# Shaping a minibinder against a gene transfer agent protein

A phenylalanine stands out in this site on the target, a gene transfer agent protein. Its ring joins leucines and valines in a nonpolar patch bordered by glutamates. The binder is a helical protein of 88 residues. Every structure and outcome here is computed, and none comes from measurement.

Target sequence: MANPYAGEVALTVDGQTYAMKLTLGVLAELEHELEAGSLVAVVERFEAGQYRTRDVLLLLKAGLRGGGWTGQIGDLAQADIEGGPIHAARAAATLLARAFALPETASGP

Starting binder: MSQEEFDELIRRVLEIMRERRRYIDREEFPEEKMRYYRRVIENLLEILEKEGKKMDFENRFELYKVYLNTKRLLKRAEEAKRELEAAQ

Here is the predicted structure of the unmutated complex.
């Protein structure tokens, strides 16, 4: 299923489980979508515990796309994410940590 | 940017990464580590500000990784210094 040594993070969205991954291609798309910031700024907000809902949604969309999901950020905002918003934020933080090869924290963003 | 400018930028990046590696694996006083990490961070910020949009994403992403890890190392060195001062 999801292989953490390959940078994968599992997420169940609307009853279907995906092995999310921030591939180089989706990272490039993600940074293009950030417009007013950069990937570095998003990482720093997570490290400070000050991430935004849009940060989480953009990261999960990118990771899900890397795992074969084909929806849009608006579809994700309305989706049923197993484990709720805290799990979603932790999954997004884990995706970033694995993509940047940063230490993962037990207490999340 | 010209190919020559890009090659020089990549050489600077590789040198910064080599300097960071030296400090990760060595025991030194925290103050010396702090000075080196601050210099690395300042250089990376200048490169990213002036050249970041001109380089392809793959190279920019490598710089992001070095920058973020160096900031973490600086934070750890600052914490170590505070702990030593509190213990004295």

At the start, binder helix 3 covers the patch, with Phe61, Tyr64, Lys65 and Leu68 gathered around that phenylalanine, target Phe100. Each candidate carries substitutions in the binder and is compared with the working design, the best one so far, which changes only when a candidate improves on it.

## Helix 3 and the nonpolar patch

The first candidate, p.Phe61Val, replaces a ring that rests against target Leu27 and Phe100. Predicted affinity decreases. No reliable binding arrangement emerges, perhaps because valine is too short to span those side chains.

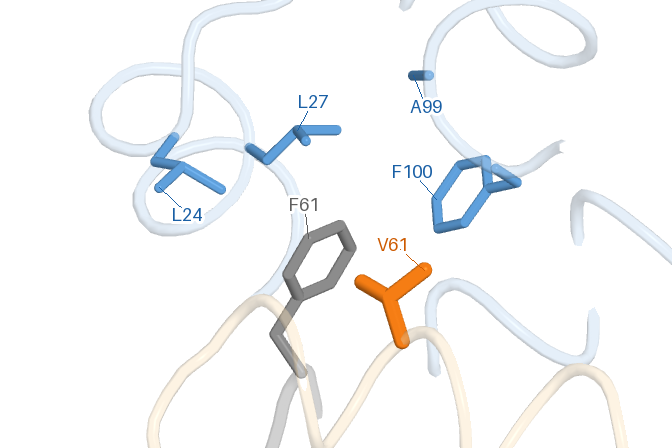
The p.Phe61Val site, with the old side chain gray, the new one orange, and target Leu24, Leu27, Ala99 and Phe100 blue. Each close-up shows one of several predicted models, with close polar atoms joined by dashes; some don't hold up in repeat predictions, and the text doesn't count them.

The same contacts with target Leu27 and Phe100 are at stake in p.Phe61Glu, which is computed to be unfavorable. The binder's placement becomes uncertain. Glutamate reaches farther than valine, but burying its charge among nonpolar groups is probably costly.

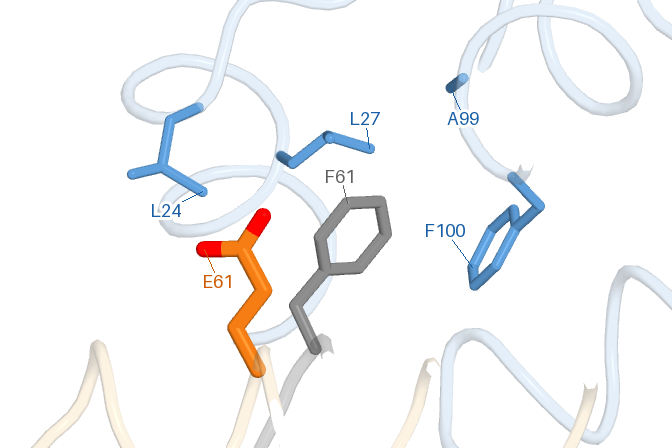
The p.Phe61Glu candidate overlaid on the earlier pose, near target Leu27 and Phe100.

Binder Arg60 forms a salt bridge with target Glu31. With p.Arg60Met, predicted affinity decreases, and the complex is poorly defined. Methionine is long but uncharged, suggesting that the charge pairing matters.

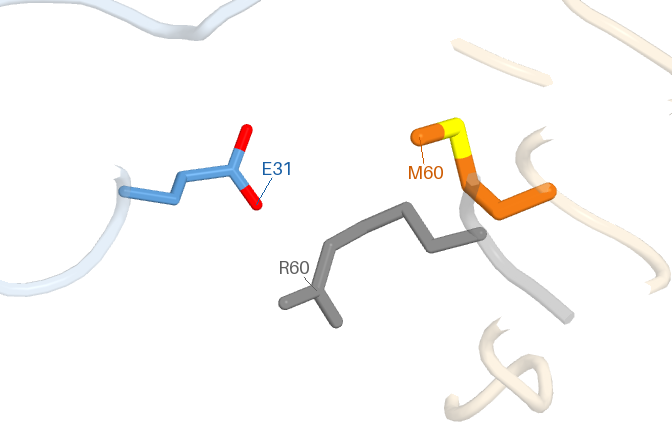
The p.Arg60Met candidate overlaid on the earlier pose, beside target Glu31.

Next, p.Tyr64Arg exchanges a residue that hydrogen-bonds to target Glu31 and lies against target Leu39, Val40 and Phe100. The substitution is computed to be unfavorable, with no dependable docking. Arginine could pair with the glutamate, but likely cannot replace the ring's nonpolar surface.

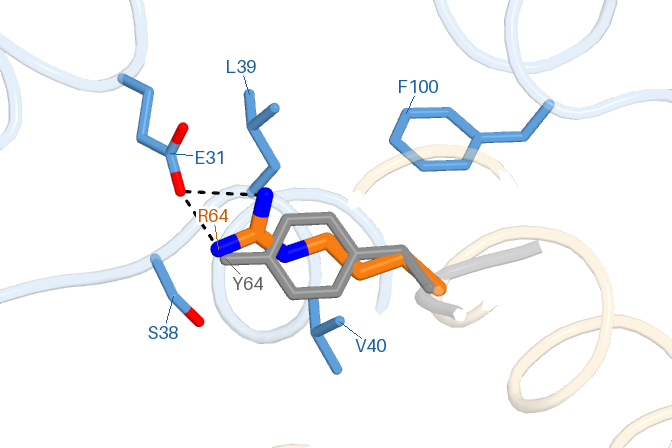
A view of p.Tyr64Arg among target Glu31, Leu39, Val40 and Phe100.

In p.Phe57Tyr/p.Lys65Met, the original phenylalanine nestles among target Leu24, Leu27, Ala28, Glu31 and Leu39, while the lysine leans on target Phe100. Predicted affinity decreases. The binder has no clear placement, and either substitution could be responsible.

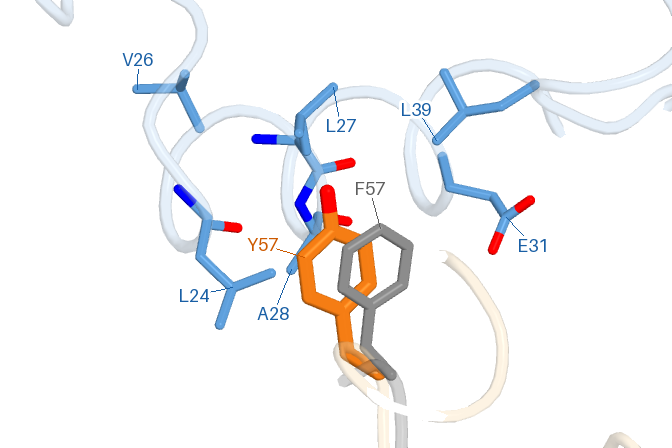
The p.Phe57Tyr substitution overlaid on the earlier pose, with target Leu24, Leu27, Ala28, Glu31 and Leu39.

The candidate p.Phe57Tyr/p.Arg72Gln alters the same ring along with a helix 3 arginine that has no steady target partner. It is computed to be unfavorable and leaves the binding mode unresolved. The substitution shared by these two candidates suggests that a hydroxyl fits poorly at binder position 57, though neither isolates it.

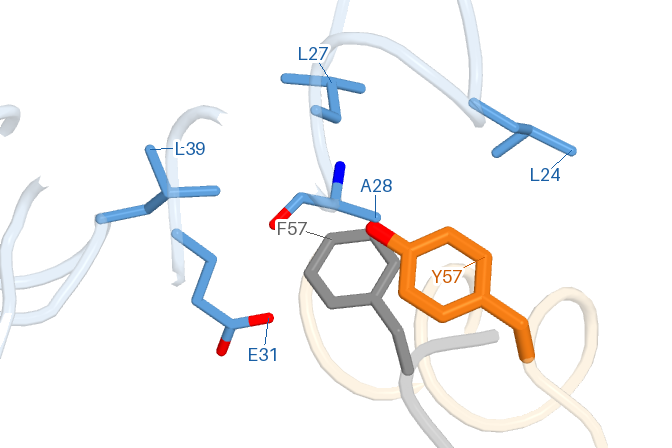
A view of p.Phe57Tyr against target Leu24, Leu27, Ala28, Glu31 and Leu39.

## Helices 1 and 2 and the interface margin

Binder Gly52, in helix 2, makes no lasting contact with the target. With p.Gly52Lys, predicted affinity increases, and this becomes the working design. The lysine also stays off the target, but binder Met17 now meets target Leu102. Lysine favors helices more than glycine does and may steady the fold; direct contacts at this position offer no explanation.

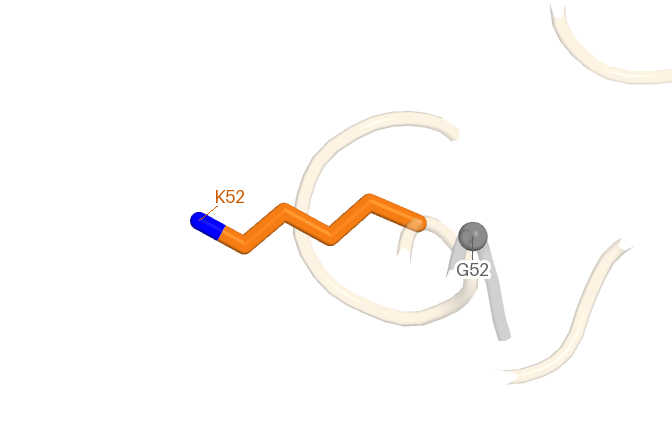
The p.Gly52Lys site, with no target residue near enough to draw.

In p.Arg21Thr/p.Thr70Asn, the helix 1 arginine only grazes target Glu104, and the helix 3 threonine has no regular partner. The pair is computed to be unfavorable. A well-defined complex is lost, which such sparse contacts do not explain.

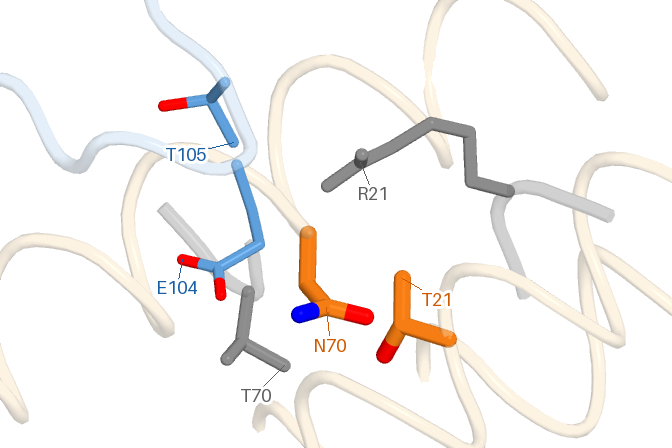
The p.Arg21Thr/p.Thr70Asn candidate overlaid on the earlier pose, with target Glu104 and Thr105.

The candidate p.Leu14Arg/p.Tyr36Glu changes a helix 1 leucine that brushes target Leu102 and Glu104, plus a helix 2 tyrosine without stable target contact. Predicted affinity decreases. Neither new residue engages the target. Binder Arg72 gains contact with target Leu102, but binder Met17 and Lys65 lose it, and binder Glu58 leaves target Leu24, plausibly a net loss of packing.

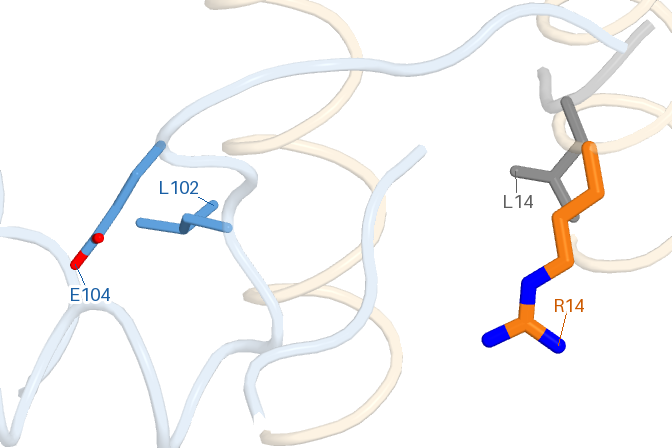
The p.Leu14Arg substitution of this pair, near target Leu102 and Glu104.

Taken alone, p.Leu14Arg replaces the same light touch on target Leu102 and Glu104, and is computed to be unfavorable. The arginine finds no steady partner, and a salt bridge between binder Arg72 and target Glu47 disappears. In this arrangement, the new charge seems poorly placed to pair.

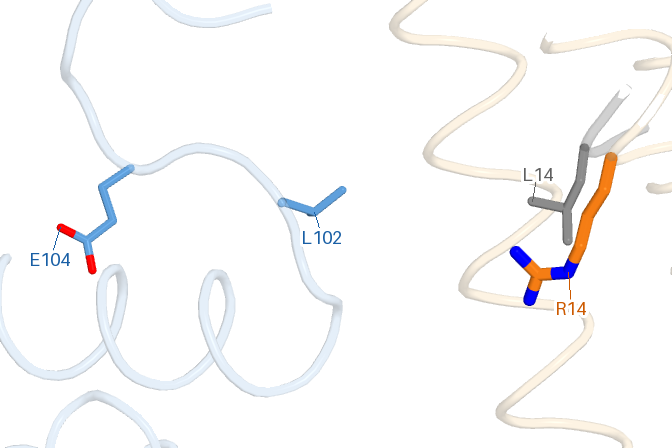
The single substitution p.Leu14Arg, near target Leu102 and Glu104.

## Along the target segment from Ala99 to Gly108

In p.Arg20Gln/p.Phe61Tyr, the helix 1 arginine has no persistent target contact, while the phenylalanine currently touches target Leu24, Leu27 and Phe100. Predicted affinity increases, and both substitutions are carried forward. Binder Gln20 stays unengaged. Binder Tyr61 keeps the ring's contacts, adds target Ala99 and hydrogen-bonds to its backbone. That bond is a plausible cause, although the two substitutions are not tested separately.

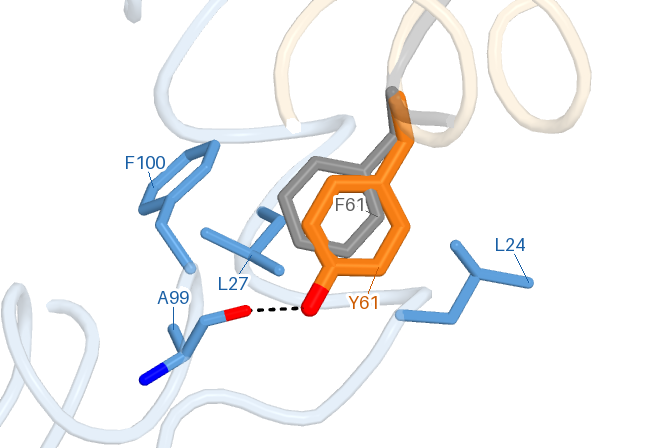
A view of p.Phe61Tyr with target Leu24, Leu27, Ala99 and Phe100.

Binder Met17 now rests on target Glu104, and binder Arg60 still pairs with target Glu31. Changing both, p.Met17Ile/p.Arg60Tyr is computed to be strongly unfavorable. The binder cannot be placed with confidence. Losing the positive charge echoes p.Arg60Met, though the branched isoleucine may contribute.

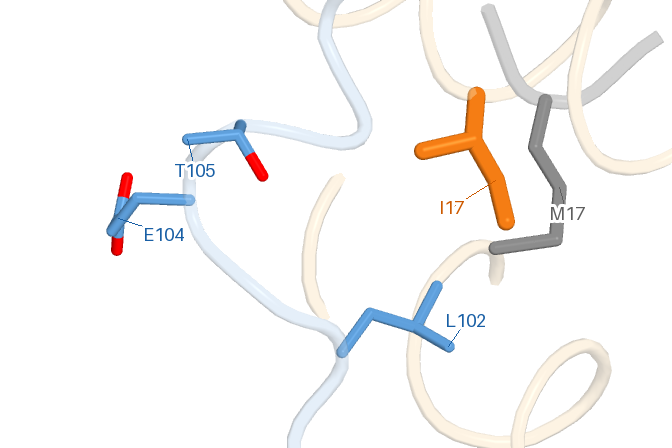
A view of p.Met17Ile beside target Leu102, Glu104 and Thr105.

The next candidate applies p.Leu14Arg to the current working design, where the leucine sits against target Glu104. Predicted affinity increases, so the substitution is kept. The arginine preserves that contact and adds a salt bridge to the same glutamate, while binder Arg21 gains a hydrogen bond to the backbone of target Ala106. The intervening substitutions may have brought helix 1 within pairing reach, which would explain why one substitution gives opposite results in two backgrounds.

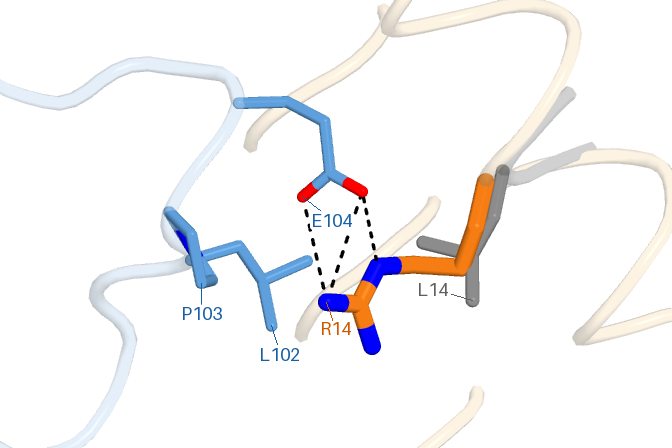
A view of p.Leu14Arg with target Leu102, Pro103 and Glu104.

On helix 3, p.Asn69Met replaces an amide that hydrogen-bonds to target Thr105 and the backbone of target Phe100, and touches target Leu102. Predicted affinity decreases sharply. Methionine retains only the leucine contact, and binder Arg14 and Met17 let go of target Glu104. The amide probably holds this target segment in place, a job a nonpolar side chain would do poorly.

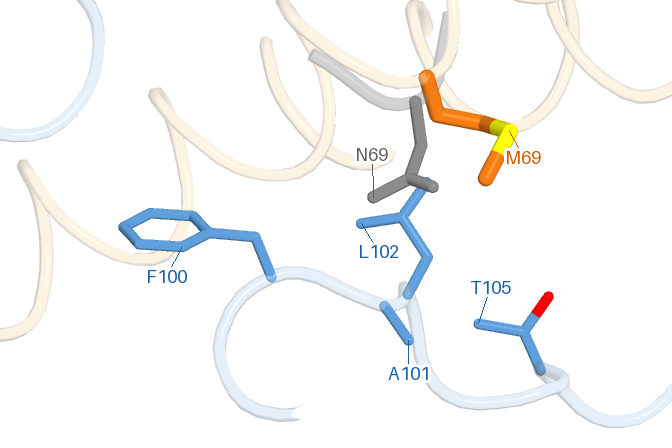
A view of p.Asn69Met among target Phe100, Ala101, Leu102 and Thr105.

In p.Arg21Thr/p.Tyr36Glu, the arginine bonds to the backbone of target Glu104 and Ala106, while the tyrosine has no steady partner. The combination is computed to be favorable and becomes the working design. Binder Thr21 keeps the bond to target Glu104, and binder Glu36 remains unengaged. Binder Asp25 gains hydrogen bonds to target Ser107 and the backbone of target Gly108, while binder Asn69 loses its bond to target Thr105. The smaller threonine may let the target loop approach. However, each substitution also appears in an earlier unfavorable pair, and neither can take sole credit.

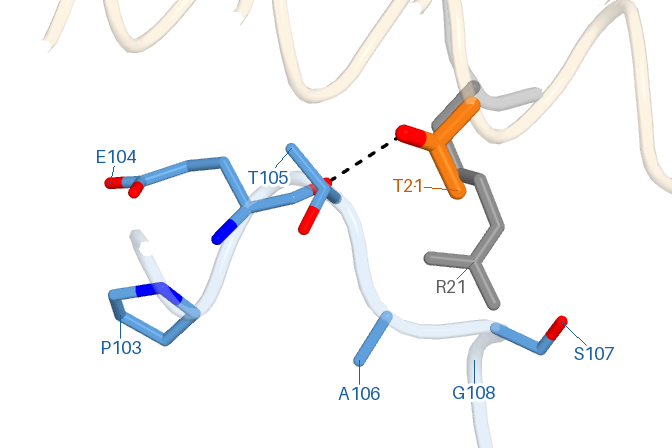
A view of p.Arg21Thr along target Pro103 through Gly108.

## Around target Phe100 and Glu104

The candidate p.Thr21Asn/p.Tyr64Pro alters the threonine bonded to the backbone of target Glu104 and the tyrosine spanning target Glu31, Leu39, Val40 and Phe100. Predicted affinity decreases greatly. The binder shifts, its Asn21 merely skims target Glu104, its Pro64 hardly reaches target Val40, and its Asp25 loses the loop. Proline removes the aromatic ring and likely distorts helix 3, though the asparagine may share responsibility.

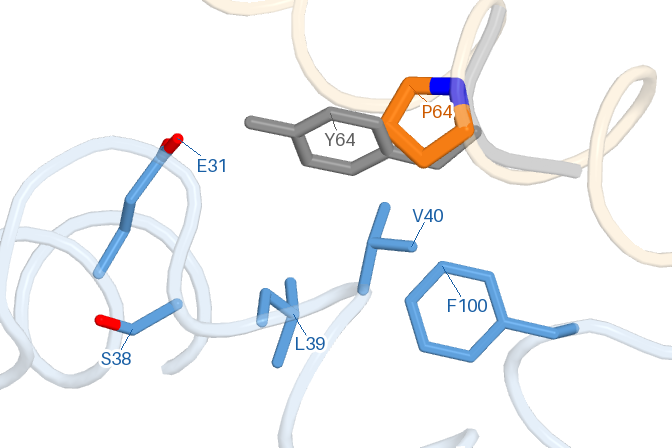
A view of p.Tyr64Pro with target Glu31, Leu39, Val40 and Phe100.

Binder Lys65 lies across target Phe100 and Leu102. Its substitution, p.Lys65Val, is computed to be highly unfavorable. Valine makes only glancing contact with target Ala99 and Phe100, and binder Arg14 and Met17 lose target Glu104. Lysine's long hydrocarbon stem apparently supplies packing that a short, branched side chain cannot.

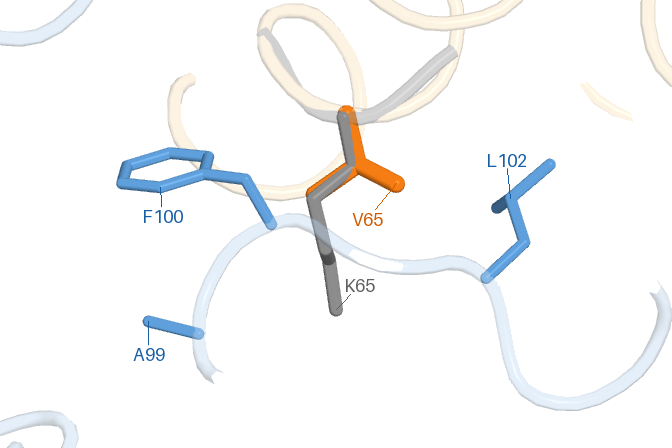
A view of p.Lys65Val near target Ala99, Phe100 and Leu102.

With p.Tyr64Leu/p.Lys65Glu, both original residues touch target Phe100, and the tyrosine also bonds to target Glu31. Predicted affinity decreases steeply, and no convincing complex forms. Losing the ring and its hydroxyl may combine with the cost of a carboxylate beside nonpolar residues.

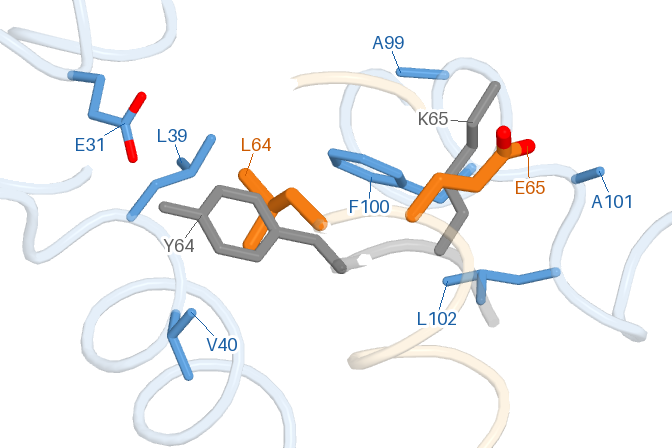
A view of p.Tyr64Leu/p.Lys65Glu with target Glu31, Leu39, Val40, Phe100 and Leu102.

## The whole interface

The best design overall carries p.Leu14Arg/p.Arg20Gln/p.Arg21Thr/p.Tyr36Glu/p.Gly52Lys/p.Phe61Tyr. It is computed to be far more favorable than the start, with a confidently predicted interface.

Final binder: MSQEEFDELIRRVREIMREQTRYIDREEFPEEKMREYRRVIENLLEILEKEKKKMDFENRYELYKVYLNTKRLLKRAEEAKRELEAAQ

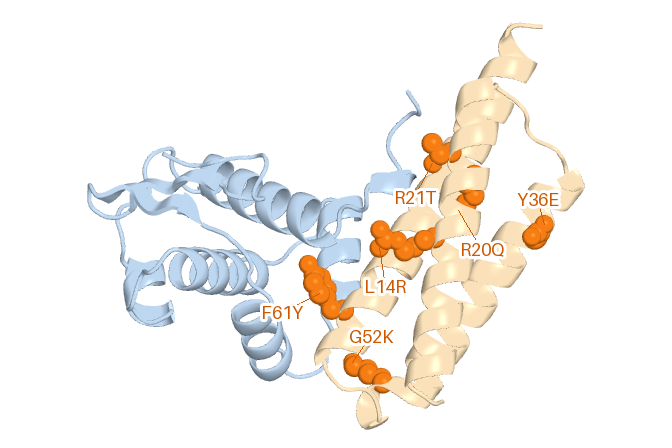
The final complex, with the target pale blue, the binder pale orange, and side chains that differ from the start as orange spheres.

The predictions favor a binder whose helix 3 covers the nonpolar patch with aromatic rings: phenylalanine at 57 and hydrogen-bonding tyrosines at 61 and 64, supported by Tyr67 and Leu68. They also favor lysine's long stem at binder position 65 and an amide at 69 that bonds to the target backbone. At the border, binder Arg60 and Lys71 pair with target Glu31 and Glu44, respectively.

On helix 1, the favored design surrounds target Glu104 with binder Arg14, Met17, Arg18 and Thr21, while binder Asp25 holds the following target loop. Arginine at 14 is predicted to help only when that position already sits against the glutamate.

The predictions argue against small or charged replacements for the aromatic rings, proline within helix 3, a short branched residue at 65, and removing the charge at 60 or the hydrogen-bonding group at 69.